Designing a minibinder against flagellar protein FlgN

Target, FlgN from Beijerinckiaceae: MTAPAAATWFPEDRKFVSPETYDAFVVVLERLEAVIDAETRMLASGRTTEIAEATRQKRQGFLELSRLMRTMERTIPSQDILSRLAAFRAKLEANDEKLRVHLQAVRAVNALIVDVMREAESDGTYSRGYGRYTDADA

Starting binder: MSYIEIKFLNIKNAISSGLFFSAFLIALEALEEIFENGDDDEEAVEEAFEYLDEVIEELEEEEE

Every structure and binding outcome here is a computed prediction, with no experimental measurement behind it.

1. How does the binder variant p.Ser17Gly + p.Phe49Lys + p.Glu62Arg stack up against the template, meaning the best design so far? Result: Far behind in predicted binding. The binder's Phe49, in helix 3, lies against target Arg89, Leu92, Glu93 and Asp96, while Ser17 and Glu62 make little or no contact. The variant cannot be placed reliably. Lysine may sit poorly beside Arg89 and Leu92, or glycine may loosen helix 1.

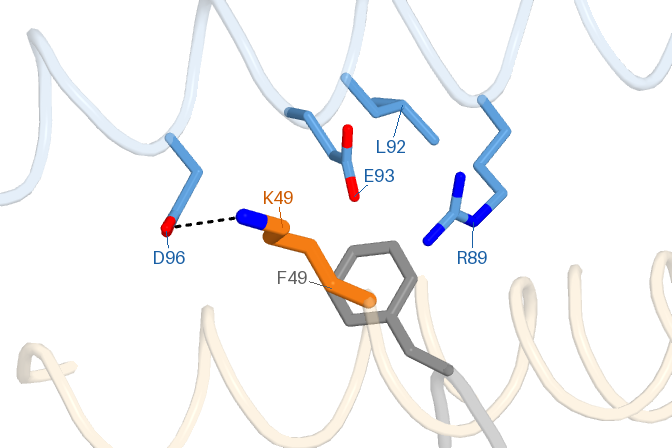
The p.Phe49Lys change, with the old side chain gray, the new one orange, and target Arg89, Leu92, Glu93 and Asp96 blue. Each close-up shows one of several predicted models, with close polar atoms joined by dashes; a bond that most other predictions lack is treated as absent in the text.

2. Would p.Glu32Asp + p.Phe35Tyr + p.Phe49Leu be a gain or a loss? Result: A large predicted gain, and this becomes the template. In binder helix 2, Asp32 keeps the contacts with target Arg59 and Phe62 and adds a salt bridge to Arg59. Tyr35 stays on target Leu99, trades Thr55 for Leu103, and hydrogen-bonds to Asp96, something phenylalanine's side chain cannot do. Leu49 retains only target Arg89 and Glu93. The binder also shifts, its Phe20 backbone bonding to target Glu73. The new polar pairings plausibly help, but no change is isolated.

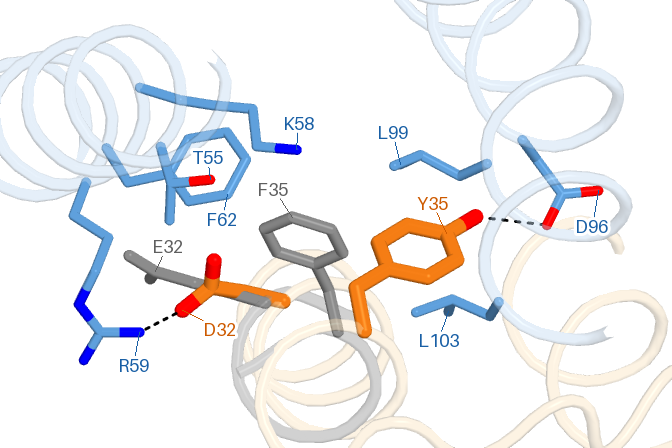
The changes p.Phe35Tyr + p.Glu32Asp near target Arg59, Phe62, Asp96 and Leu99.

3. Is p.Asp39Glu + p.Glu42Phe + p.Glu60Lys predicted to improve on the template? Result: No, it is a large setback. In the template, Asp39 grazes target Leu103 and Arg107, Glu42 meets target Arg100, and Glu60 meets target Leu82. No dependable arrangement emerges for the variant. Removing two acidic side chains may be costly against an arginine-rich surface.

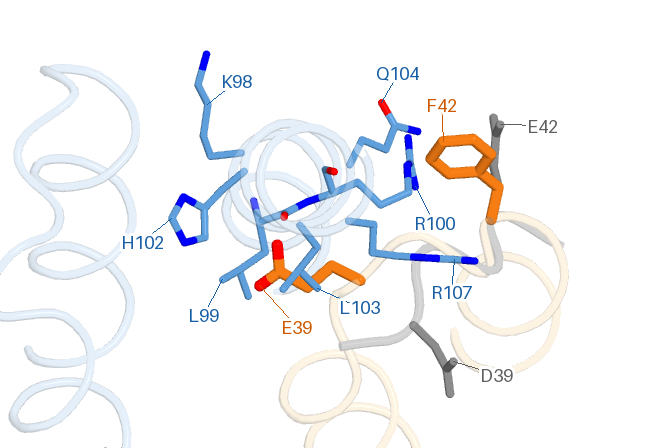
The changes p.Glu42Phe + p.Asp39Glu, overlaid on the earlier pose, near target Arg100, Leu103 and Arg107.

4. Does p.Glu42Phe + p.Glu60Lys strengthen binding? Result: No, predicted binding is much weaker. The binder's Phe42 extends from target Arg100 onto Leu103, Gln104 and Arg107, and Lys60 still touches target Leu82. Binder Leu28 gains Phe62, while Tyr35 loses Leu103 and Asp40 loses Gln104. These exchanges do not clearly explain the drop, though the charge reversal at 60 could contribute.

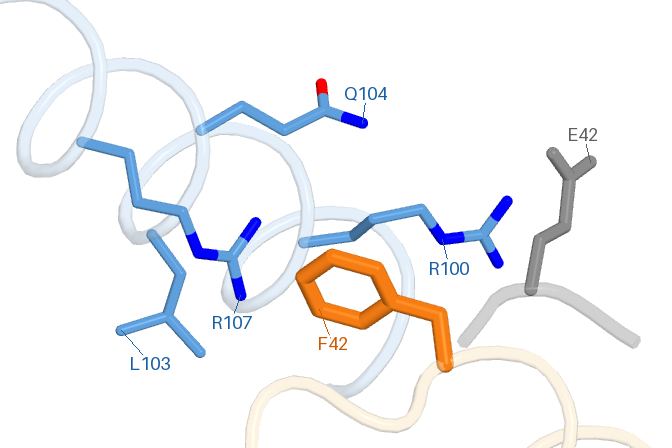
The p.Glu42Phe change beside target Arg100, Leu103, Gln104 and Arg107.

5. Does p.Leu19Ile + p.Phe21Tyr + p.Phe24Ile leave binding unchanged? Result: No, predicted binding falls sharply. The template's Leu19 touches target Glu73, its Phe21 covers Met69, Met72, Glu73 and Pro77, and its Phe24 nestles against Met69, Leu85 and Phe88. The variant finds no convincing fit. An added hydroxyl at 21 or a lost ring at 24 may be ill suited to this mostly nonpolar patch.

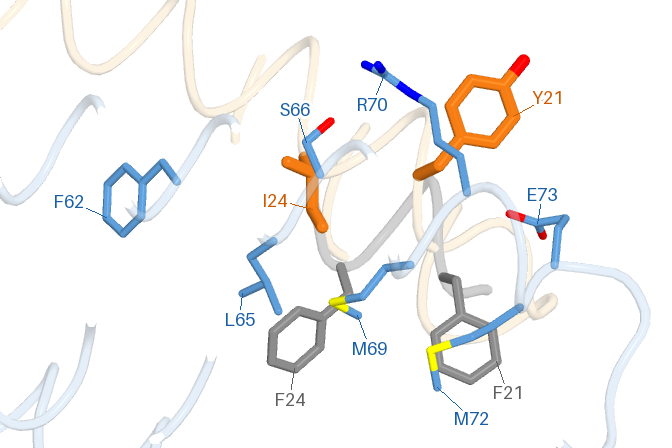
The changes p.Phe21Tyr + p.Phe24Ile, overlaid on the earlier pose, near target Met69, Met72 and Glu73.

6. How does p.Asp39Trp + p.Glu42Gln compare with the template? Result: Far behind it in predicted binding. The binder's loop residue Asp39 only brushes target Leu103 and Arg107, and its Glu42 rests on Arg100. The variant's position is too uncertain to assign contacts. Extra bulk in the loop, or less negative charge near these arginines, might be responsible.

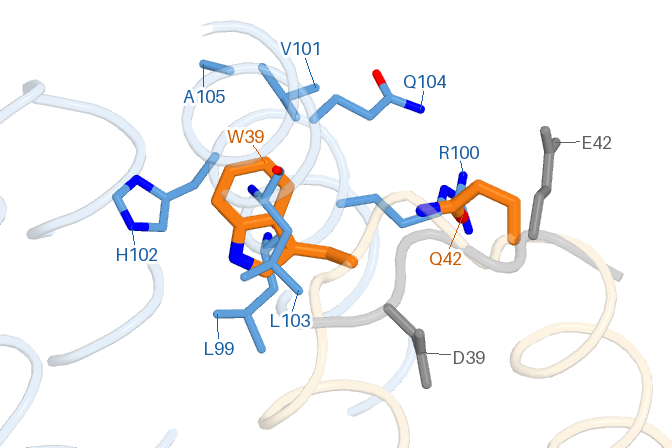
The changes p.Asp39Trp + p.Glu42Gln, overlaid on the earlier pose, near target Arg100, Leu103 and Gln104.

7. Would p.Tyr35Gln + p.Glu36Gln + p.Glu42Asp be a gain or a loss? Result: Neither, as predicted binding is about level, and the template stays. The binder's Gln35 preserves the hydrogen bond to target Asp96 and the contact with Leu99, though not Leu103. Gln36 touches target Arg59 without the former salt bridge, while Asp42 gains one to target Arg100. Binder Leu31 also picks up Leu92, and Asp40 leaves Gln104. Gains and losses may cancel.

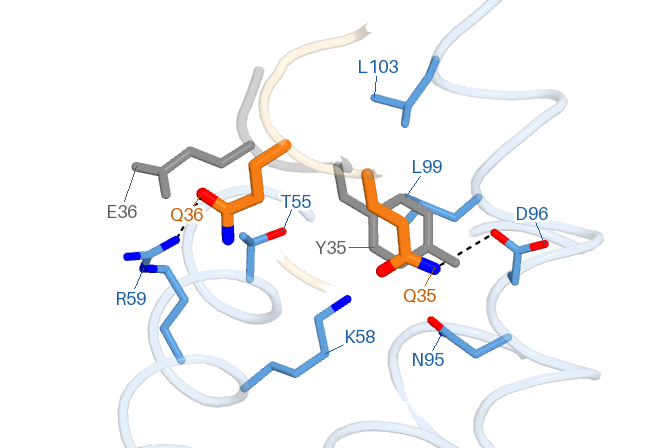
The changes p.Tyr35Gln + p.Glu36Gln near target Arg59, Asp96 and Leu99.

8. Is p.Leu49Tyr + p.Asp53Glu expected to be an improvement? Result: No, it is a long way backward. Both binder positions face target Arg89: Leu49 lies against it and Glu93, and Asp53 forms a salt bridge with it. The variant has no reliable docking position. Both replacements are larger, so crowding is possible, although the starting design accommodates phenylalanine at 49.

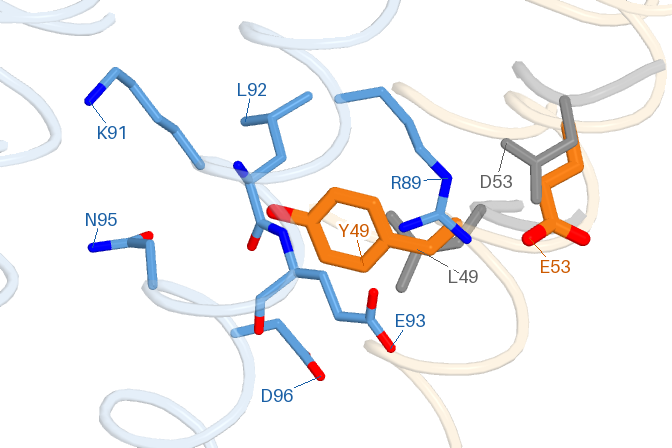
The changes p.Leu49Tyr + p.Asp53Glu, overlaid on the earlier pose, near target Arg89, Leu92 and Glu93.

9. Does p.Asp39Arg + p.Asp40Ser + p.Glu62Phe strengthen binding? Result: No, computed binding weakens greatly. The binder's Asp40 touches target Gln104 and forms a salt bridge with Arg107, whereas its Asp39 and Glu62 are peripheral. No trustworthy complex is found for the variant. Serine cannot keep that salt bridge, and an arginine next door may repel Arg107.

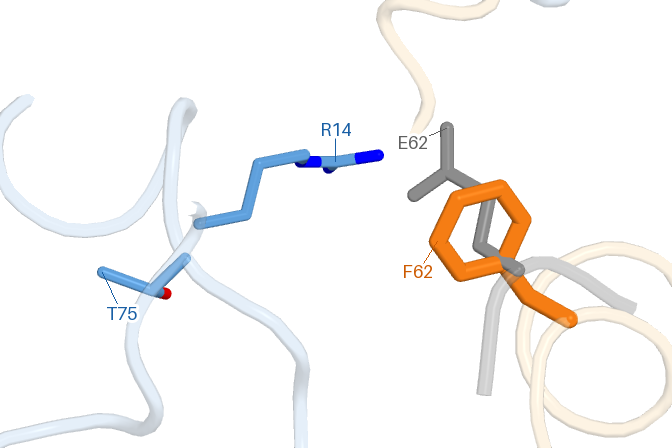
The p.Glu62Phe change near target Arg14 and Thr75.

10. Does p.Phe21Ile + p.Leu25Phe leave binding unchanged? Result: No, modelled binding drops steeply. The binder's Phe21 spans target Met69, Met72, Glu73 and Pro77, and its Leu25 sits against Ser66 and Met69. Where the variant would sit is unclear. Isoleucine may cover too little at 21, while a ring at 25 may hold helix 2 away from the target.

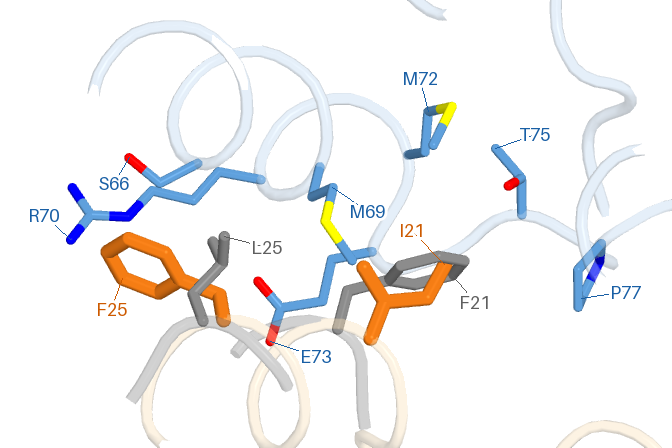
The changes p.Phe21Ile + p.Leu25Phe near target Ser66, Met69, Met72 and Glu73.

11. How does p.Asp40Glu + p.Asp53Ile + p.Glu60Arg stack up against the template? Result: Behind it in predicted binding. The binder's Glu40 has no steady contact, so the salt bridge to target Arg107 disappears. Ile53 spreads over target Arg89, Leu92, Glu93 and Asp96 but cannot pair with Arg89's charge, and position 60 moves from target Leu82 to Ala86. The binder shifts, gaining contacts with Phe62, Leu65 and Arg70 and losing several with Glu73. The added packing apparently fails to repay the lost polar bonds.

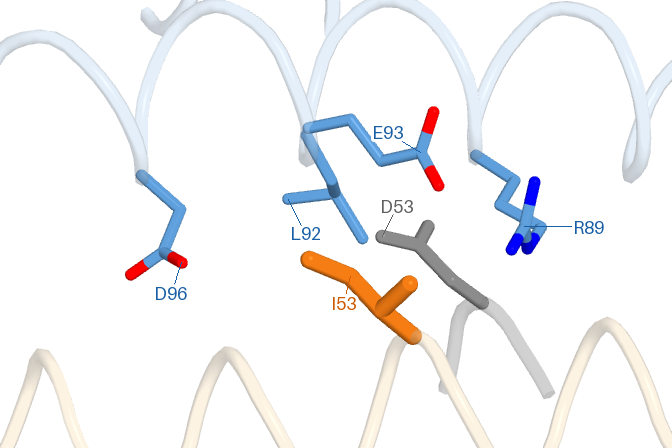
The p.Asp53Ile change, with the old binder overlaid on the new pose, near target Arg89, Leu92, Glu93 and Asp96.

12. Would p.Tyr35Asn + p.Glu62Gln be a gain or a loss? Result: A large predicted loss. The binder's Asn35 keeps target Leu99 but loses Leu103 and the hydrogen bond to Asp96. Gln62 remains marginal, and binder Leu59 parts from target Leu82. Since glutamine at 35 keeps the hydrogen bond in step 7, asparagine may simply be too short, although neither is tested alone.

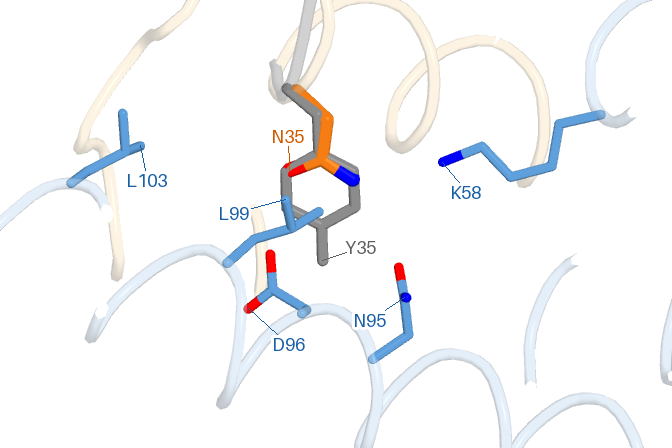
The p.Tyr35Asn change near target Asp96, Leu99 and Leu103.

13. Is p.Leu25Gly + p.Ile26Thr predicted to improve on the template? Result: Yes, by a wide margin, and it becomes the new template. Where the binder's Leu25 lies against target Ser66 and Met69, Gly25 makes a backbone hydrogen bond to Ser66. Position 26, previously without a steady partner, now hydrogen-bonds to target Arg70. Binder Leu28 gains target Phe62 and Leu65, and binder Glu29 bonds to Ser66. In exchange, the binder loses Phe20's bond to Glu73, Asp32's contact with Phe62 and Tyr35's packing against Asp96. Glycine usually destabilizes helices, but here it may let helix 2 settle closer. Either change, or both, could account for the gain.

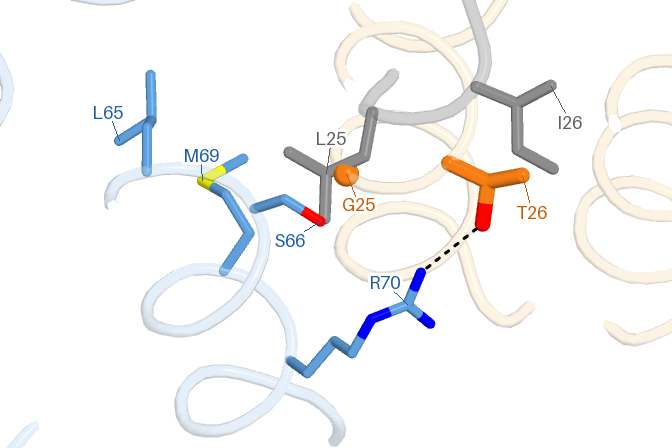
The changes p.Leu25Gly + p.Ile26Thr near target Leu65, Ser66, Met69 and Arg70.

14. Does p.Glu36Val + p.Leu49Ala strengthen binding? Result: No, predicted binding is far weaker. In the new template, Glu36 forms a salt bridge with target Arg59, and Leu49 lies against target Arg89, Leu92 and Asp96, with a backbone hydrogen bond to Arg89. The variant yields no credible placement. Valine removes a charge and alanine most of a nonpolar side chain, so both binder helices may lose their grip.

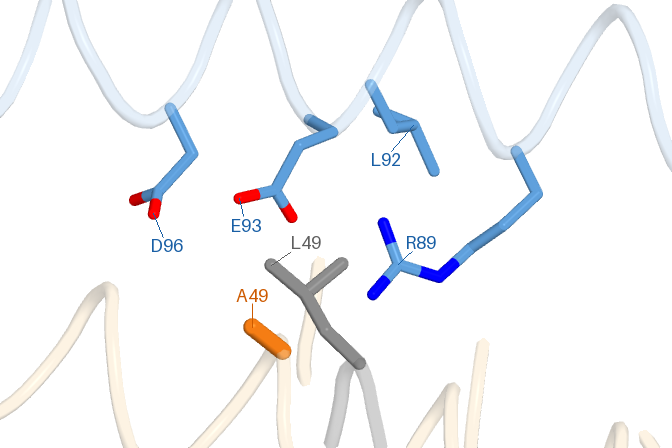
The p.Leu49Ala change, overlaid on the earlier pose, near target Arg89, Leu92, Glu93 and Asp96.

15. Does p.Asp39Glu + p.Glu46Lys + p.Glu63Thr leave binding unchanged? Result: Yes, predicted binding is about the same, and the template is kept. Binder positions 39 and 46 have no lasting target contact before or after, and Thr63 touches target Pro77 and Leu82 just as Glu63 does. These positions seem tolerant, even of a charge reversal at 46.

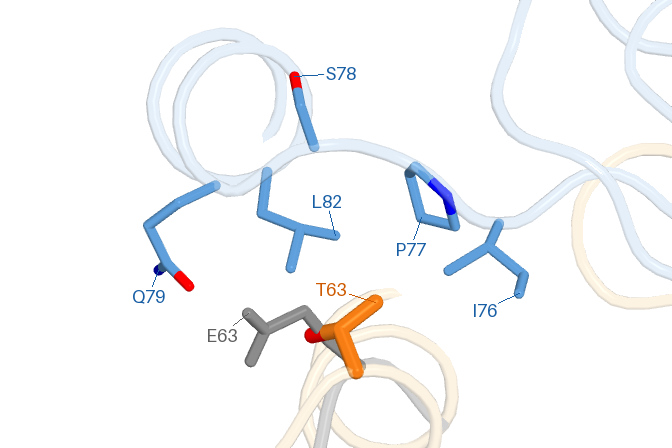
The p.Glu63Thr change near target Pro77, Gln79 and Leu82.

16. How does p.Phe24Leu + p.Glu36Asp compare with the template? Result: Behind it in predicted binding. The binder's Leu24 holds target Met69 and Leu85 but no longer reaches Phe88, while its Asp36 preserves the salt bridge to Arg59. Binder Leu59 and Glu63 also lose target Pro77. The missing contact between aromatic rings looks the likelier cause, in keeping with step 5.

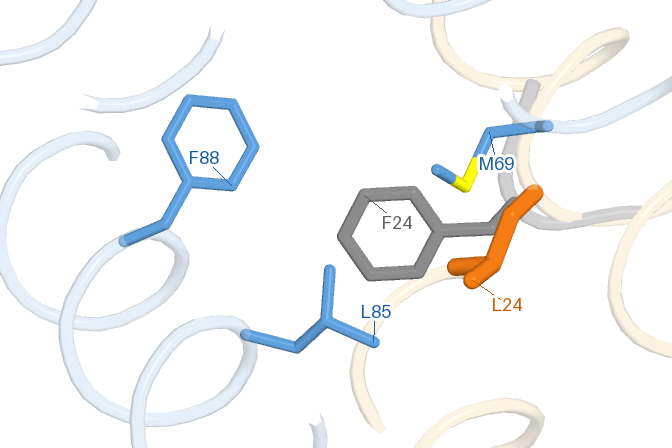
The p.Phe24Leu change beside target Met69, Leu85 and Phe88.

17. Would p.Glu42Phe + p.Leu52Ile be a gain or a loss? Result: Neither, with predicted binding roughly equal, so the template stays. The binder's Phe42 keeps target Arg100 and adds Leu103, giving up a hydrogen bond to Gln104 and a salt bridge to Arg107. Ile52 touches target Arg89 as Leu52 does. Packing may offset the polar losses. This casts suspicion on p.Glu60Lys in step 4, although the template there is different.

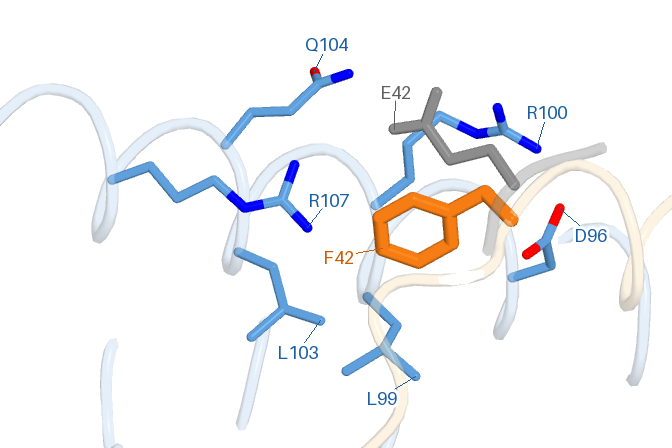
The p.Glu42Phe change near target Arg100, Leu103, Gln104 and Arg107.

The best design comes from step 13 and carries p.Leu25Gly + p.Ile26Thr + p.Glu32Asp + p.Phe35Tyr + p.Phe49Leu. It is predicted to bind far better than the start, and its interface is modelled with confidence.

Final binder: MSYIEIKFLNIKNAISSGLFFSAFGTALEALDEIYENGDDDEEAVEEALEYLDEVIEELEEEEE

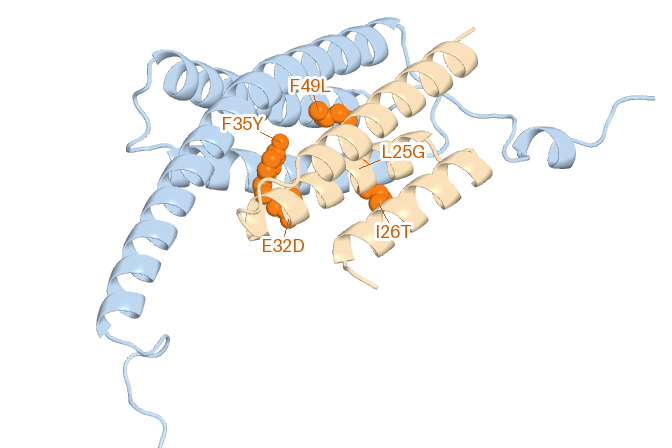
The final complex, with the target pale blue, the binder pale orange, and side chains that differ from the start as orange spheres.

The predictions favor a binder whose helix 2 lays nonpolar side chains along the target: Phe21 on Met69 and Met72, Phe24 reaching Phe88, and Leu28 on Phe62 and Leu65. Beside these, they favor tiny Gly25 together with polar Thr26, facing target Ser66 and Arg70. Binder position 35 appears to suit a long side chain with a polar tip, and the final Tyr35 lies against target Lys58, Arg59, Phe62 and Leu99. On helix 3, the favored design sets a medium-sized nonpolar residue, Leu49, against target Arg89 and Leu92.

Around that core, the predictions favor acidic binder residues opposite the target's arginines: Glu29 with Arg70, Asp32 and Glu36 with Arg59, Asp40 and Glu42 with Arg107, Asp53 with Arg89, and Glu62 with Arg14. Some of these charges seem replaceable when other contacts compensate, as at 36 and 42.

They disfavor variants that replace Phe21 or Phe24, enlarge 25, shorten 35 to asparagine, put lysine, tyrosine or alanine at 49, disturb Asp40 or Asp53, or make 60 positive. Every step combines changes, so each of these preferences remains an inference.